# Designing a minibinder against a TetR family regulator

The target is a TetR family transcriptional regulator from Alphaproteobacteria.

Target sequence: MVSMEDQNKTGASPNRRQDIMDHAIDLFLMRGYAGTSMADLARACGIQKASLYHHFASKDALFVSCVTEGYEAATRLLEHIRDDASLSDTDRIRKAIATLYGVIVASPVGRMSPLIAEVGMQMPEVASRFYEVFMRNQHDVLNEIIDKGLMNGTFRAHDRLGMEHMVFGPIVTLSLSREMLASSDRRDEFFPVDAIRKSHTAMILTLLGQIGGAQEEAS

Starting minibinder: MFYFFVSFKFLKELQKNKSPDEMLIKTFFVWAKKVGNEDLYKIVYNAFKELLGLTDEELEKIIKEVEDL

Computed backbone of the complex, before any changes:
Amino acid sequence: MVSMEDQNKTGASPNRRQDIMDHAIDLFLMRGYAGTSMADLARACGIQKASLYHHFASKDALFVSCVTEGYEAATRLLEHIRDDASLSDTDRIRKAIATLYGVIVASPVGRMSPLIAEVGMQMPEVASRFYEVFMRNQHDVLNEIIDKGLMNGTFRAHDRLGMEHMVFGPIVTLSLSREMLASSDRRDEFFPVDAIRKSHTAMILTLLGQIGGAQEEAS
Amino acid sequence: MFYFFVSFKFLKELQKNKSPDEMLIKTFFVWAKKVGNEDLYKIVYNAFKELLGLTDEELEKIIKEVEDL
């Protein structure tokens, strides 16, 4: 005798886990981390609280999964760009920066940037895991893309740590600024993403072509 | 967390932006000072003059708004 409630309680399908994370992102954005409970999440998903705990042991585990899996997807996109032999070295940079903007600024996970900062200050373990996923992996792939252009003679020698920060710093700053400094209906007025991304990309390509070569000509 | 902490420190100056270019200039120079070296700072300075056609006076005016952050 199998009831419809018993089938719903198993909640083992991959679609159920992803559905939980999607609802959780929405609730975290709406109510903040502290203002979201596992009971609220179960209600929003239309499932029993026990079924929710089958997928995620705690609110902390759920939040970490939402953040890390979102940024891991971005890393995979960067790896595909790195490995796309049809792209020029400059087109790899253009697509890489566009991908980072799409994830860090525009995506629902990117819009959680104030919450990531808040939670990270309160729970250093979450901050450490976010740093390892967001920063290390994505920095490494970006550096590999840049290295291909260095090997091909397209890009000039540069301060590697400085270059990493000139790419990621402005993107994170824009993400945080849009979420904290403007109402949702005025974000594009105060912080026009496409215009900023285009200028940012042009700046990066200039630095990659100017850093090593232009300084030697002056003397 | 480094990026978030640095971004928090100059959020109020970003509210004063008059254009997307001004936003980018302020952000780049804050980051160049915090994490770069003097050579990187000079390269960023010259790159903005070239890309945007700015005079030293125009660019220094914008940089001064975030110089002590």

All structures and binding changes here are computer predictions, not lab measurements.

1. The first variant changes binder Ser7 to Ala, Phe8 to Leu and Pro20 to Glu. The takeaway: predicted binding deteriorates. In the starting design, our template, Ser7 hydrogen-bonds to target Thr173, Phe8 rests on target Met180, and Pro20 meets target Pro192 and Ala195. The variant has no reliable docked structure. Losing a hydroxyl, shrinking a hydrophobic side chain and putting charge against a nonpolar patch could each contribute.

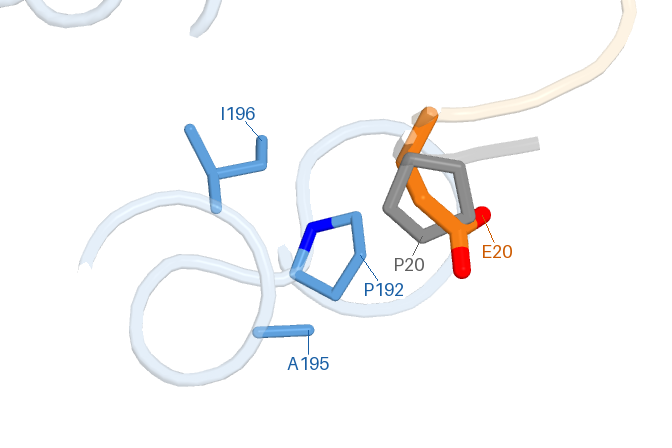
Pro20 to Glu near target Pro192, Ala195 and Ile196, with the old side chain gray, the new one orange and target residues blue. Dashes in these pictures mark polar contacts in a single prediction; the text counts only contacts that most of the models share.

2. With Ser7 to Phe and Ala47 to Thr, the binder is predicted to engage the target less strongly than the template does. Its position on the target becomes uncertain. Phenylalanine cannot make serine's hydrogen bond to target Thr173, and threonine adds a polar branch where Ala47, in the third helix, lies against target Met203. Either could be responsible.

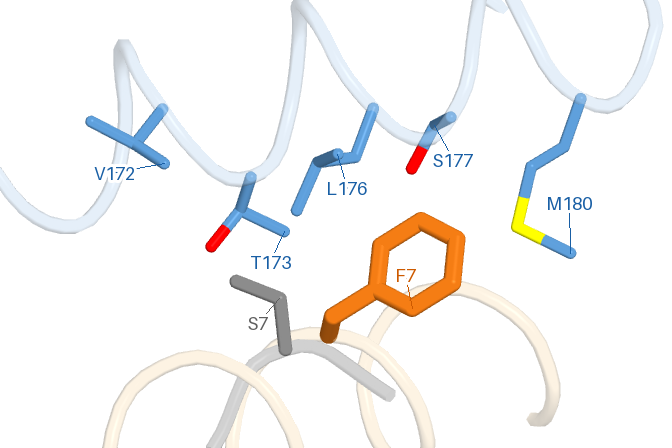
Ser7 to Phe, with target Val172, Thr173, Leu176, Ser177 and Met180.

3. Changing Pro20 to Arg and Ala32 to Met probably leaves the binder holding the target less tightly. No dependable binding mode emerges. Ala32 only grazes target Met166 in the template, while Pro20 sits at the start of the second helix, against target Pro192 and Ala195. A long, charged residue may suit that spot poorly, though the methionine could matter too.

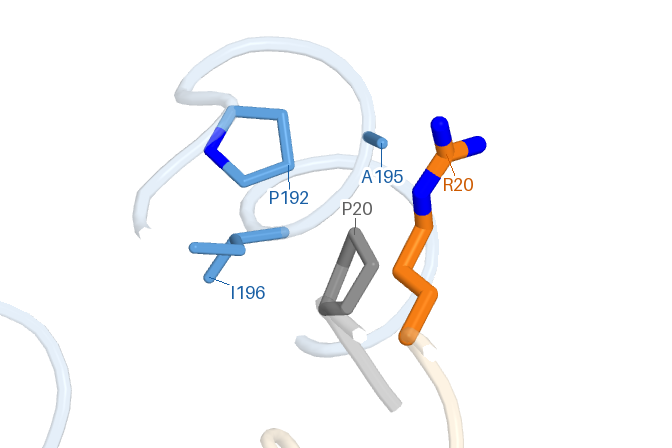
Pro20 to Arg beside target Pro192, Ala195 and Ile196.

4. Next come Phe4 to Tyr, Leu11 to Tyr and Leu40 to Arg. The computed verdict is that binding deteriorates. In the template, Phe4 nestles among target Ser113, Ile116, Ala117, Phe130, Val172 and Leu176, while Leu11 meets target Met180 and Leu40 meets target Gly162. Each substitution brings a polar or charged group to a hydrophobic contact, but without a trustworthy model of the complex, none can be singled out.

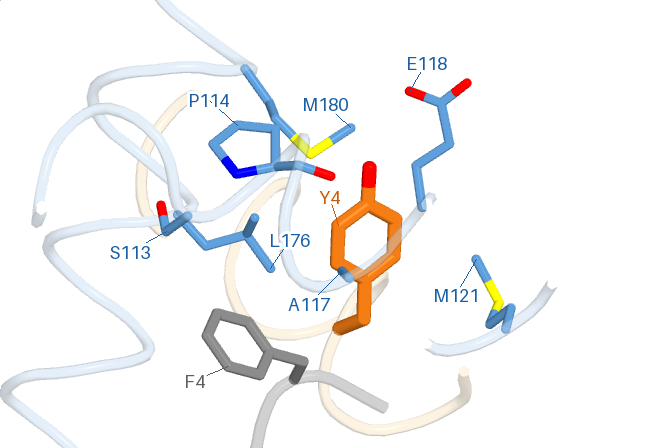
Phe4 to Tyr, overlaid on the template's pose, near target Ser113, Ala117, Met121 and Leu176.

5. The Phe28 to Tyr variant is expected to engage the target less strongly than the template. Phe28, on the second helix, is surrounded by target Met166, Pro170, His200 and Met203. Adding just a hydroxyl leaves the docking unresolved, which suggests that this largely nonpolar pocket lacks either the room or a hydrogen-bond partner for it.

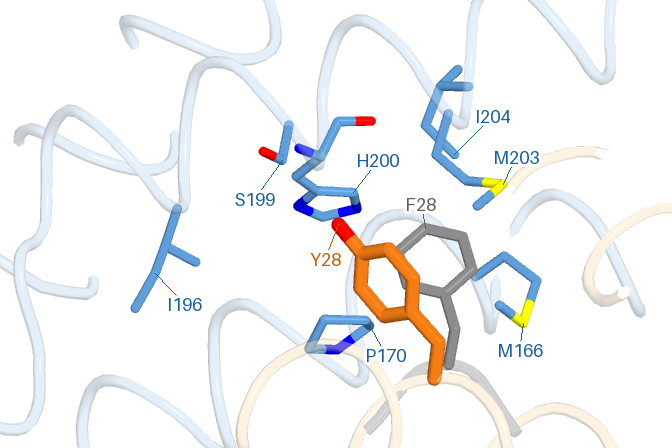
Phe28 to Tyr among target Met166, Pro170, His200, Met203 and their neighbors.

6. Pairing Phe4 to Tyr with Ala32 to Asp probably leaves binding about as tight as before. Tyr4 keeps most of the old ring's contacts, losing target Phe130 but hydrogen-bonding to target Tyr71. Asp32, like the alanine, only brushes target Met166. Tyrosine thus seems tolerated at position 4, which points to position 11 or 40 for the loss in variant 4. The starting design remains the template.

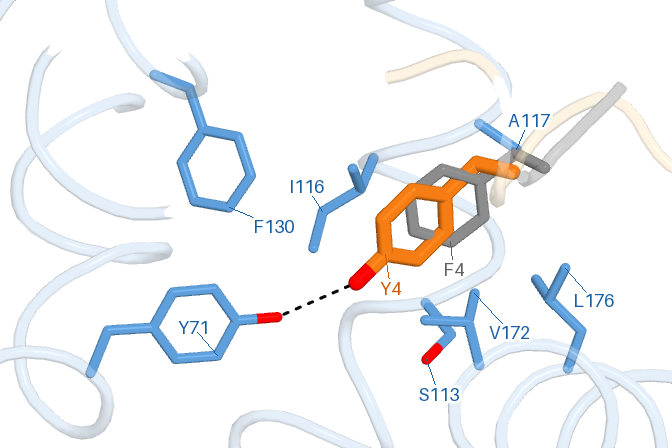
Phe4 to Tyr, with target Tyr71, Ser113, Ile116, Ala117, Phe130, Val172 and Leu176.

7. This variant combines Leu14 to Gly, Leu24 to Ala and Glu50 to Leu. The upshot is that predicted binding worsens. In the template, Leu24 lies against target Ser199 and His200, Leu14 skims the surface around target Ser177 and Phe191, and Glu50 has no lasting contact. The variant cannot be placed reliably. Trimming two leucines may remove useful packing, and glycine could also loosen the first helix.

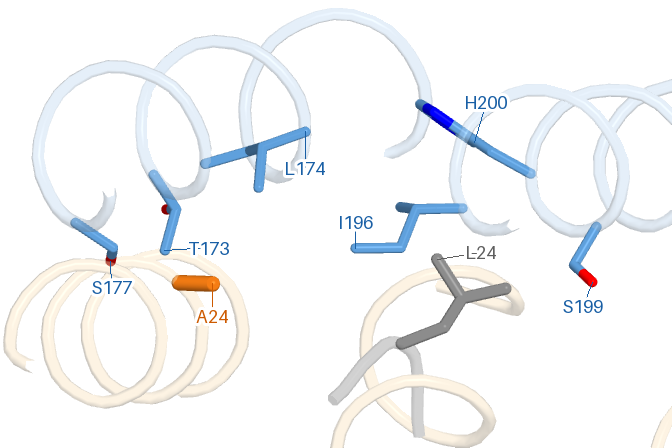
Leu24 to Ala, overlaid on the template's pose, near target Ile196, Ser199 and His200.

8. With Phe48 to Tyr, the modelled binder engages the target less strongly than the template does. Phe48 reaches from the third helix to target Met203, a typical pairing of aromatic ring and methionine. The tyrosine version finds no convincing place on the target. Its hydroxyl may be awkward to bury, either at the interface or between the binder's own helices.

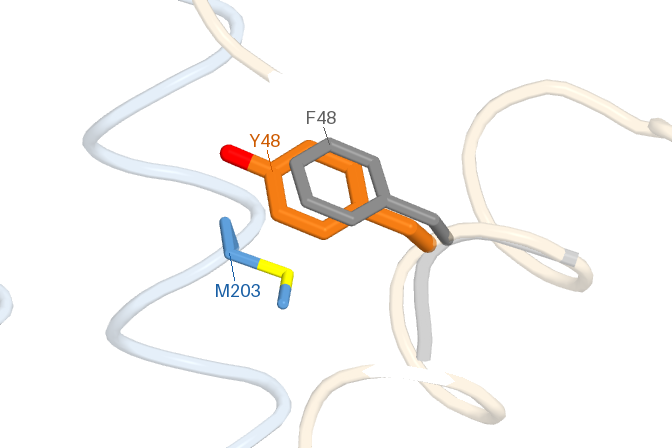
Phe48 to Tyr, overlaid on the template's pose, beside target Met203.

9. Asn37 to Leu probably loosens the binder's hold. Asn37 sits in the loop between the second and third helices and hydrogen-bonds to target Asp159. Leucine is similar in size but has no polar group to offer the carboxylate, and the predicted docking becomes unreliable. The lost bond is a plausible cause, as is a change in loop shape.

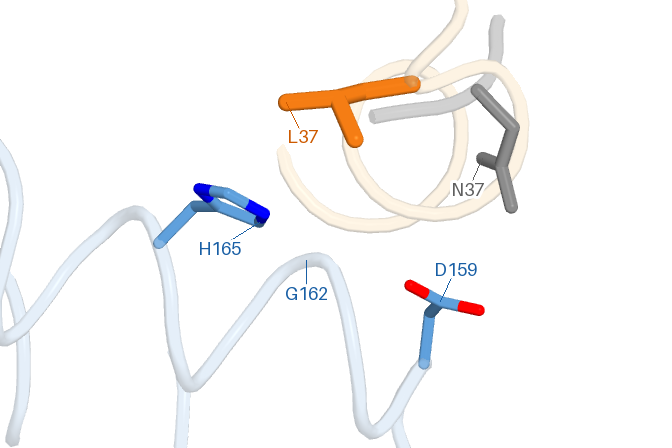
Asn37 to Leu near target Asp159, Gly162 and His165.

10. Here is the takeaway for Leu24 to Ala with Leu51 to Gly: predicted binding deteriorates. Both substitutions strip away hydrophobic bulk, Leu24 from target Ser199 and His200, and Leu51 from target Ala202 and Met203. No clear bound arrangement remains. Ala24 has now appeared in two weaker variants, but each also puts a glycine in a helix, so its own effect is unknown.

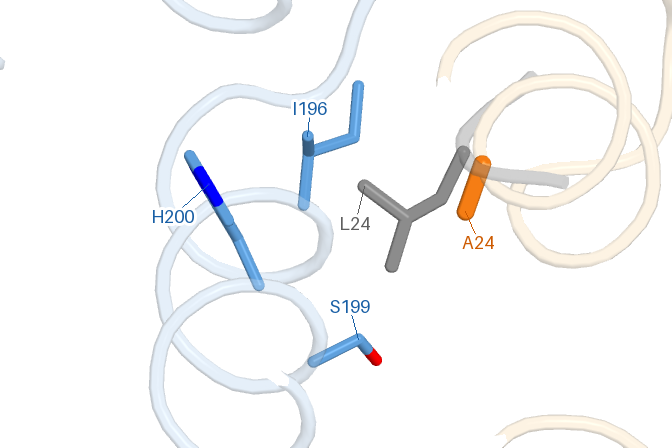
Leu24 to Ala, overlaid on the template's pose, with target Ile196, Ser199 and His200.

11. The Leu40 to Ile variant is predicted to engage the target far more strongly than the template. Where leucine meets only target Gly162, isoleucine also reaches target Met166 and Leu207. The two side chains are isomers, so the gain likely comes from shape: branching closer to the backbone seems to fit this hydrophobic patch better. Elsewhere, binder Val35 picks up target Met166 and Pro20 picks up target Phe190, while Leu24 and Phe28 give up contacts. This becomes the template.

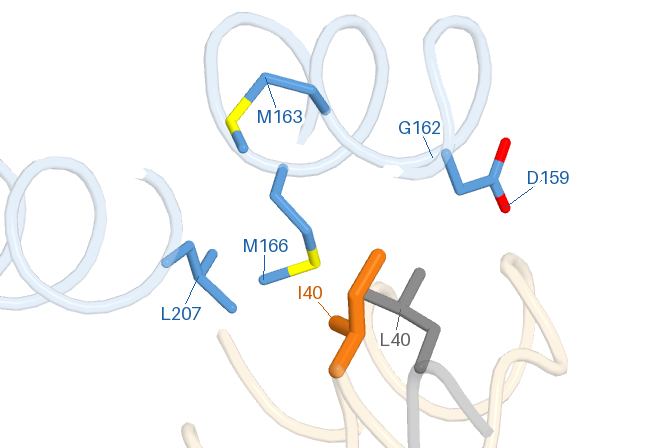
Leu40 to Ile, with target Asp159, Gly162, Met163, Met166 and Leu207.

12. Changing Trp31 to Tyr and Ile43 to Ala probably tightens binding. Tyr31 keeps tryptophan's hydrogen bond to target Thr173 and its contact with target Gly169, but loses target Pro170 and a bond to the Gly169 backbone. Ile43 leaned on target Thr206 and Leu207, whereas alanine hardly reaches Leu207. These losses don't explain the gain. Smaller side chains may let the helices settle differently, as binder Leu14 now meets target Phe191, and Met23 meets target Thr173 and Ile196. Both substitutions carry forward.

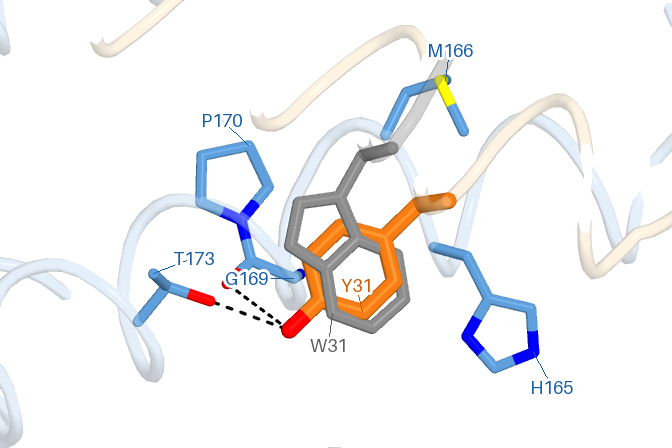
Trp31 to Tyr beside target His165, Met166, Gly169, Pro170 and Thr173.

13. Now Leu11 goes to Phe, Gln15 to Leu and Lys34 to His. The computed result is that binding improves. Phe11 keeps leucine's contacts with target Ser177 and Met180 and adds Leu181 and Phe191. Gln15 only grazed target Leu181, but Leu15 settles against target Phe190 and Phe191. His34 lightly touches target His165, where lysine had no stable contact. Better hydrophobic coverage by the first helix is the likely explanation, though no substitution is tested alone. All three join the template.

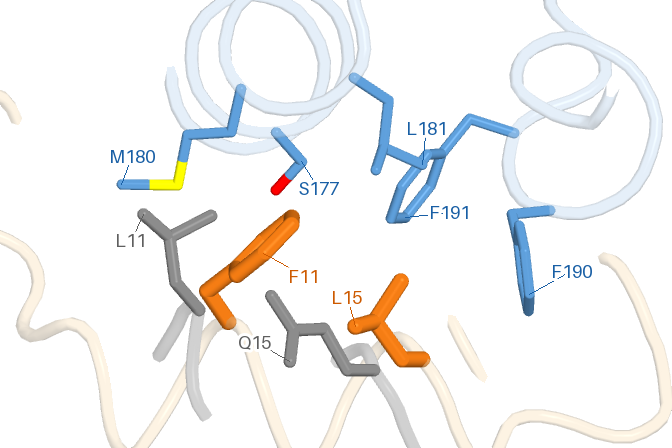
Leu11 to Phe and Gln15 to Leu, with target Ser177, Met180, Leu181, Phe190 and Phe191.

14. With Met1 to Ile and Pro20 to Phe, the binder is expected to engage the target less strongly than the template. Met1 rests on target Tyr131 and Met135, while the shorter isoleucine only brushes Tyr131. Phe20 retains proline's contacts with target Pro192, Ala195 and Ile196 and adds Ser199, but binder Met23 loses target Thr173. The cost may come from the shorter reach at position 1 or from the ring nudging the second helix. The template stays.

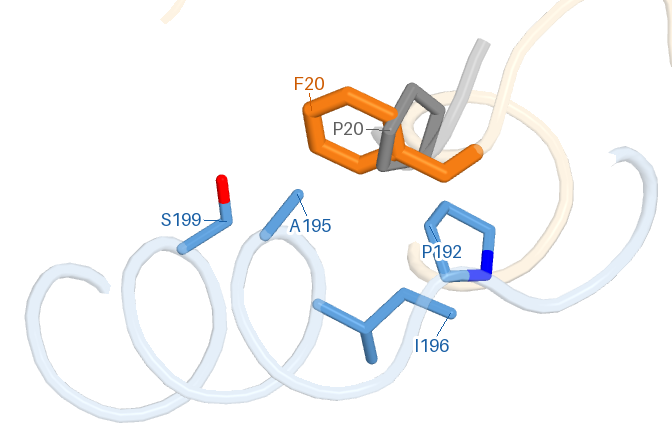
Pro20 to Phe near target Pro192, Ala195, Ile196 and Ser199.

15. Met23 to Ala probably leaves the binder gripping the target less tightly. Methionine extends from the second helix to target Thr173, Leu174, Phe191 and Ile196, whereas alanine makes no sustained contact. Binder Ser7 regains its hydrogen bond to target Thr173, but that apparently cannot make up for an emptied hydrophobic pocket.

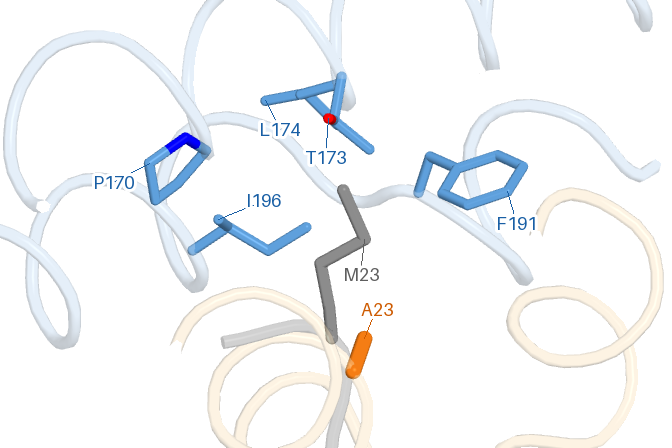
Met23 to Ala among target Pro170, Thr173, Leu174, Phe191 and Ile196.

The best design is variant 13, which carries Leu11 to Phe, Gln15 to Leu, Trp31 to Tyr, Lys34 to His, Leu40 to Ile and Ile43 to Ala. Its interface is modelled with confidence, and it is predicted to bind far better than the starting design.

Final sequence: MFYFFVSFKFFKELLKNKSPDEMLIKTFFVYAKHVGNEDIYKAVYNAFKELLGLTDEELEKIIKEVEDL

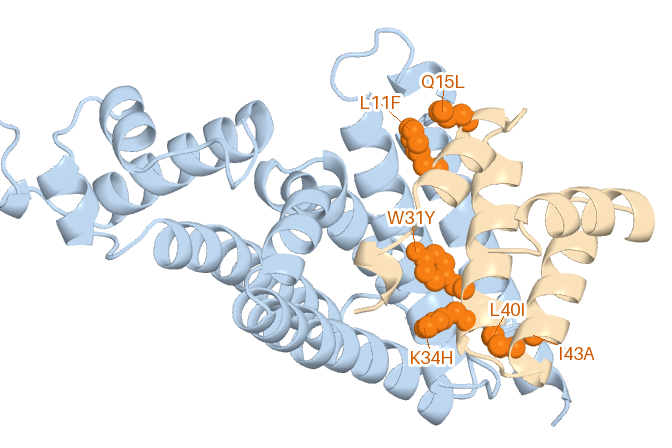
The final complex, with the target pale blue, the binder pale orange and side chains that differ from the start as orange spheres.

So what does this target want? The predictions favor well-fitted hydrophobic side chains. Single substitutions give the clearest evidence: isoleucine at binder position 40 against target Gly162 and Met166, a long methionine at 23 beside target Leu174 and Phe191, and phenylalanine rather than tyrosine at 28 and 48, both against target Met203. Combined substitutions support Phe11 and Leu15 over the target patch formed by Met180, Leu181, Phe190 and Phe191, and Tyr31 paired with a small residue at 43.

The models also favor a few polar anchors: binder Asn37 to target Asp159, Tyr31 to target Thr173, and, untested by substitution, Tyr3 to target His139 and Asp21 to target Ser199. Binder position 4 appears to accept either phenylalanine or tyrosine.

The predictions argue against adding hydroxyls at 28 or 48, shortening Met23 and making position 37 greasy. More tentatively, since these changes always came with others, they discourage replacing Pro20 or trimming the leucines at 14, 24 and 51.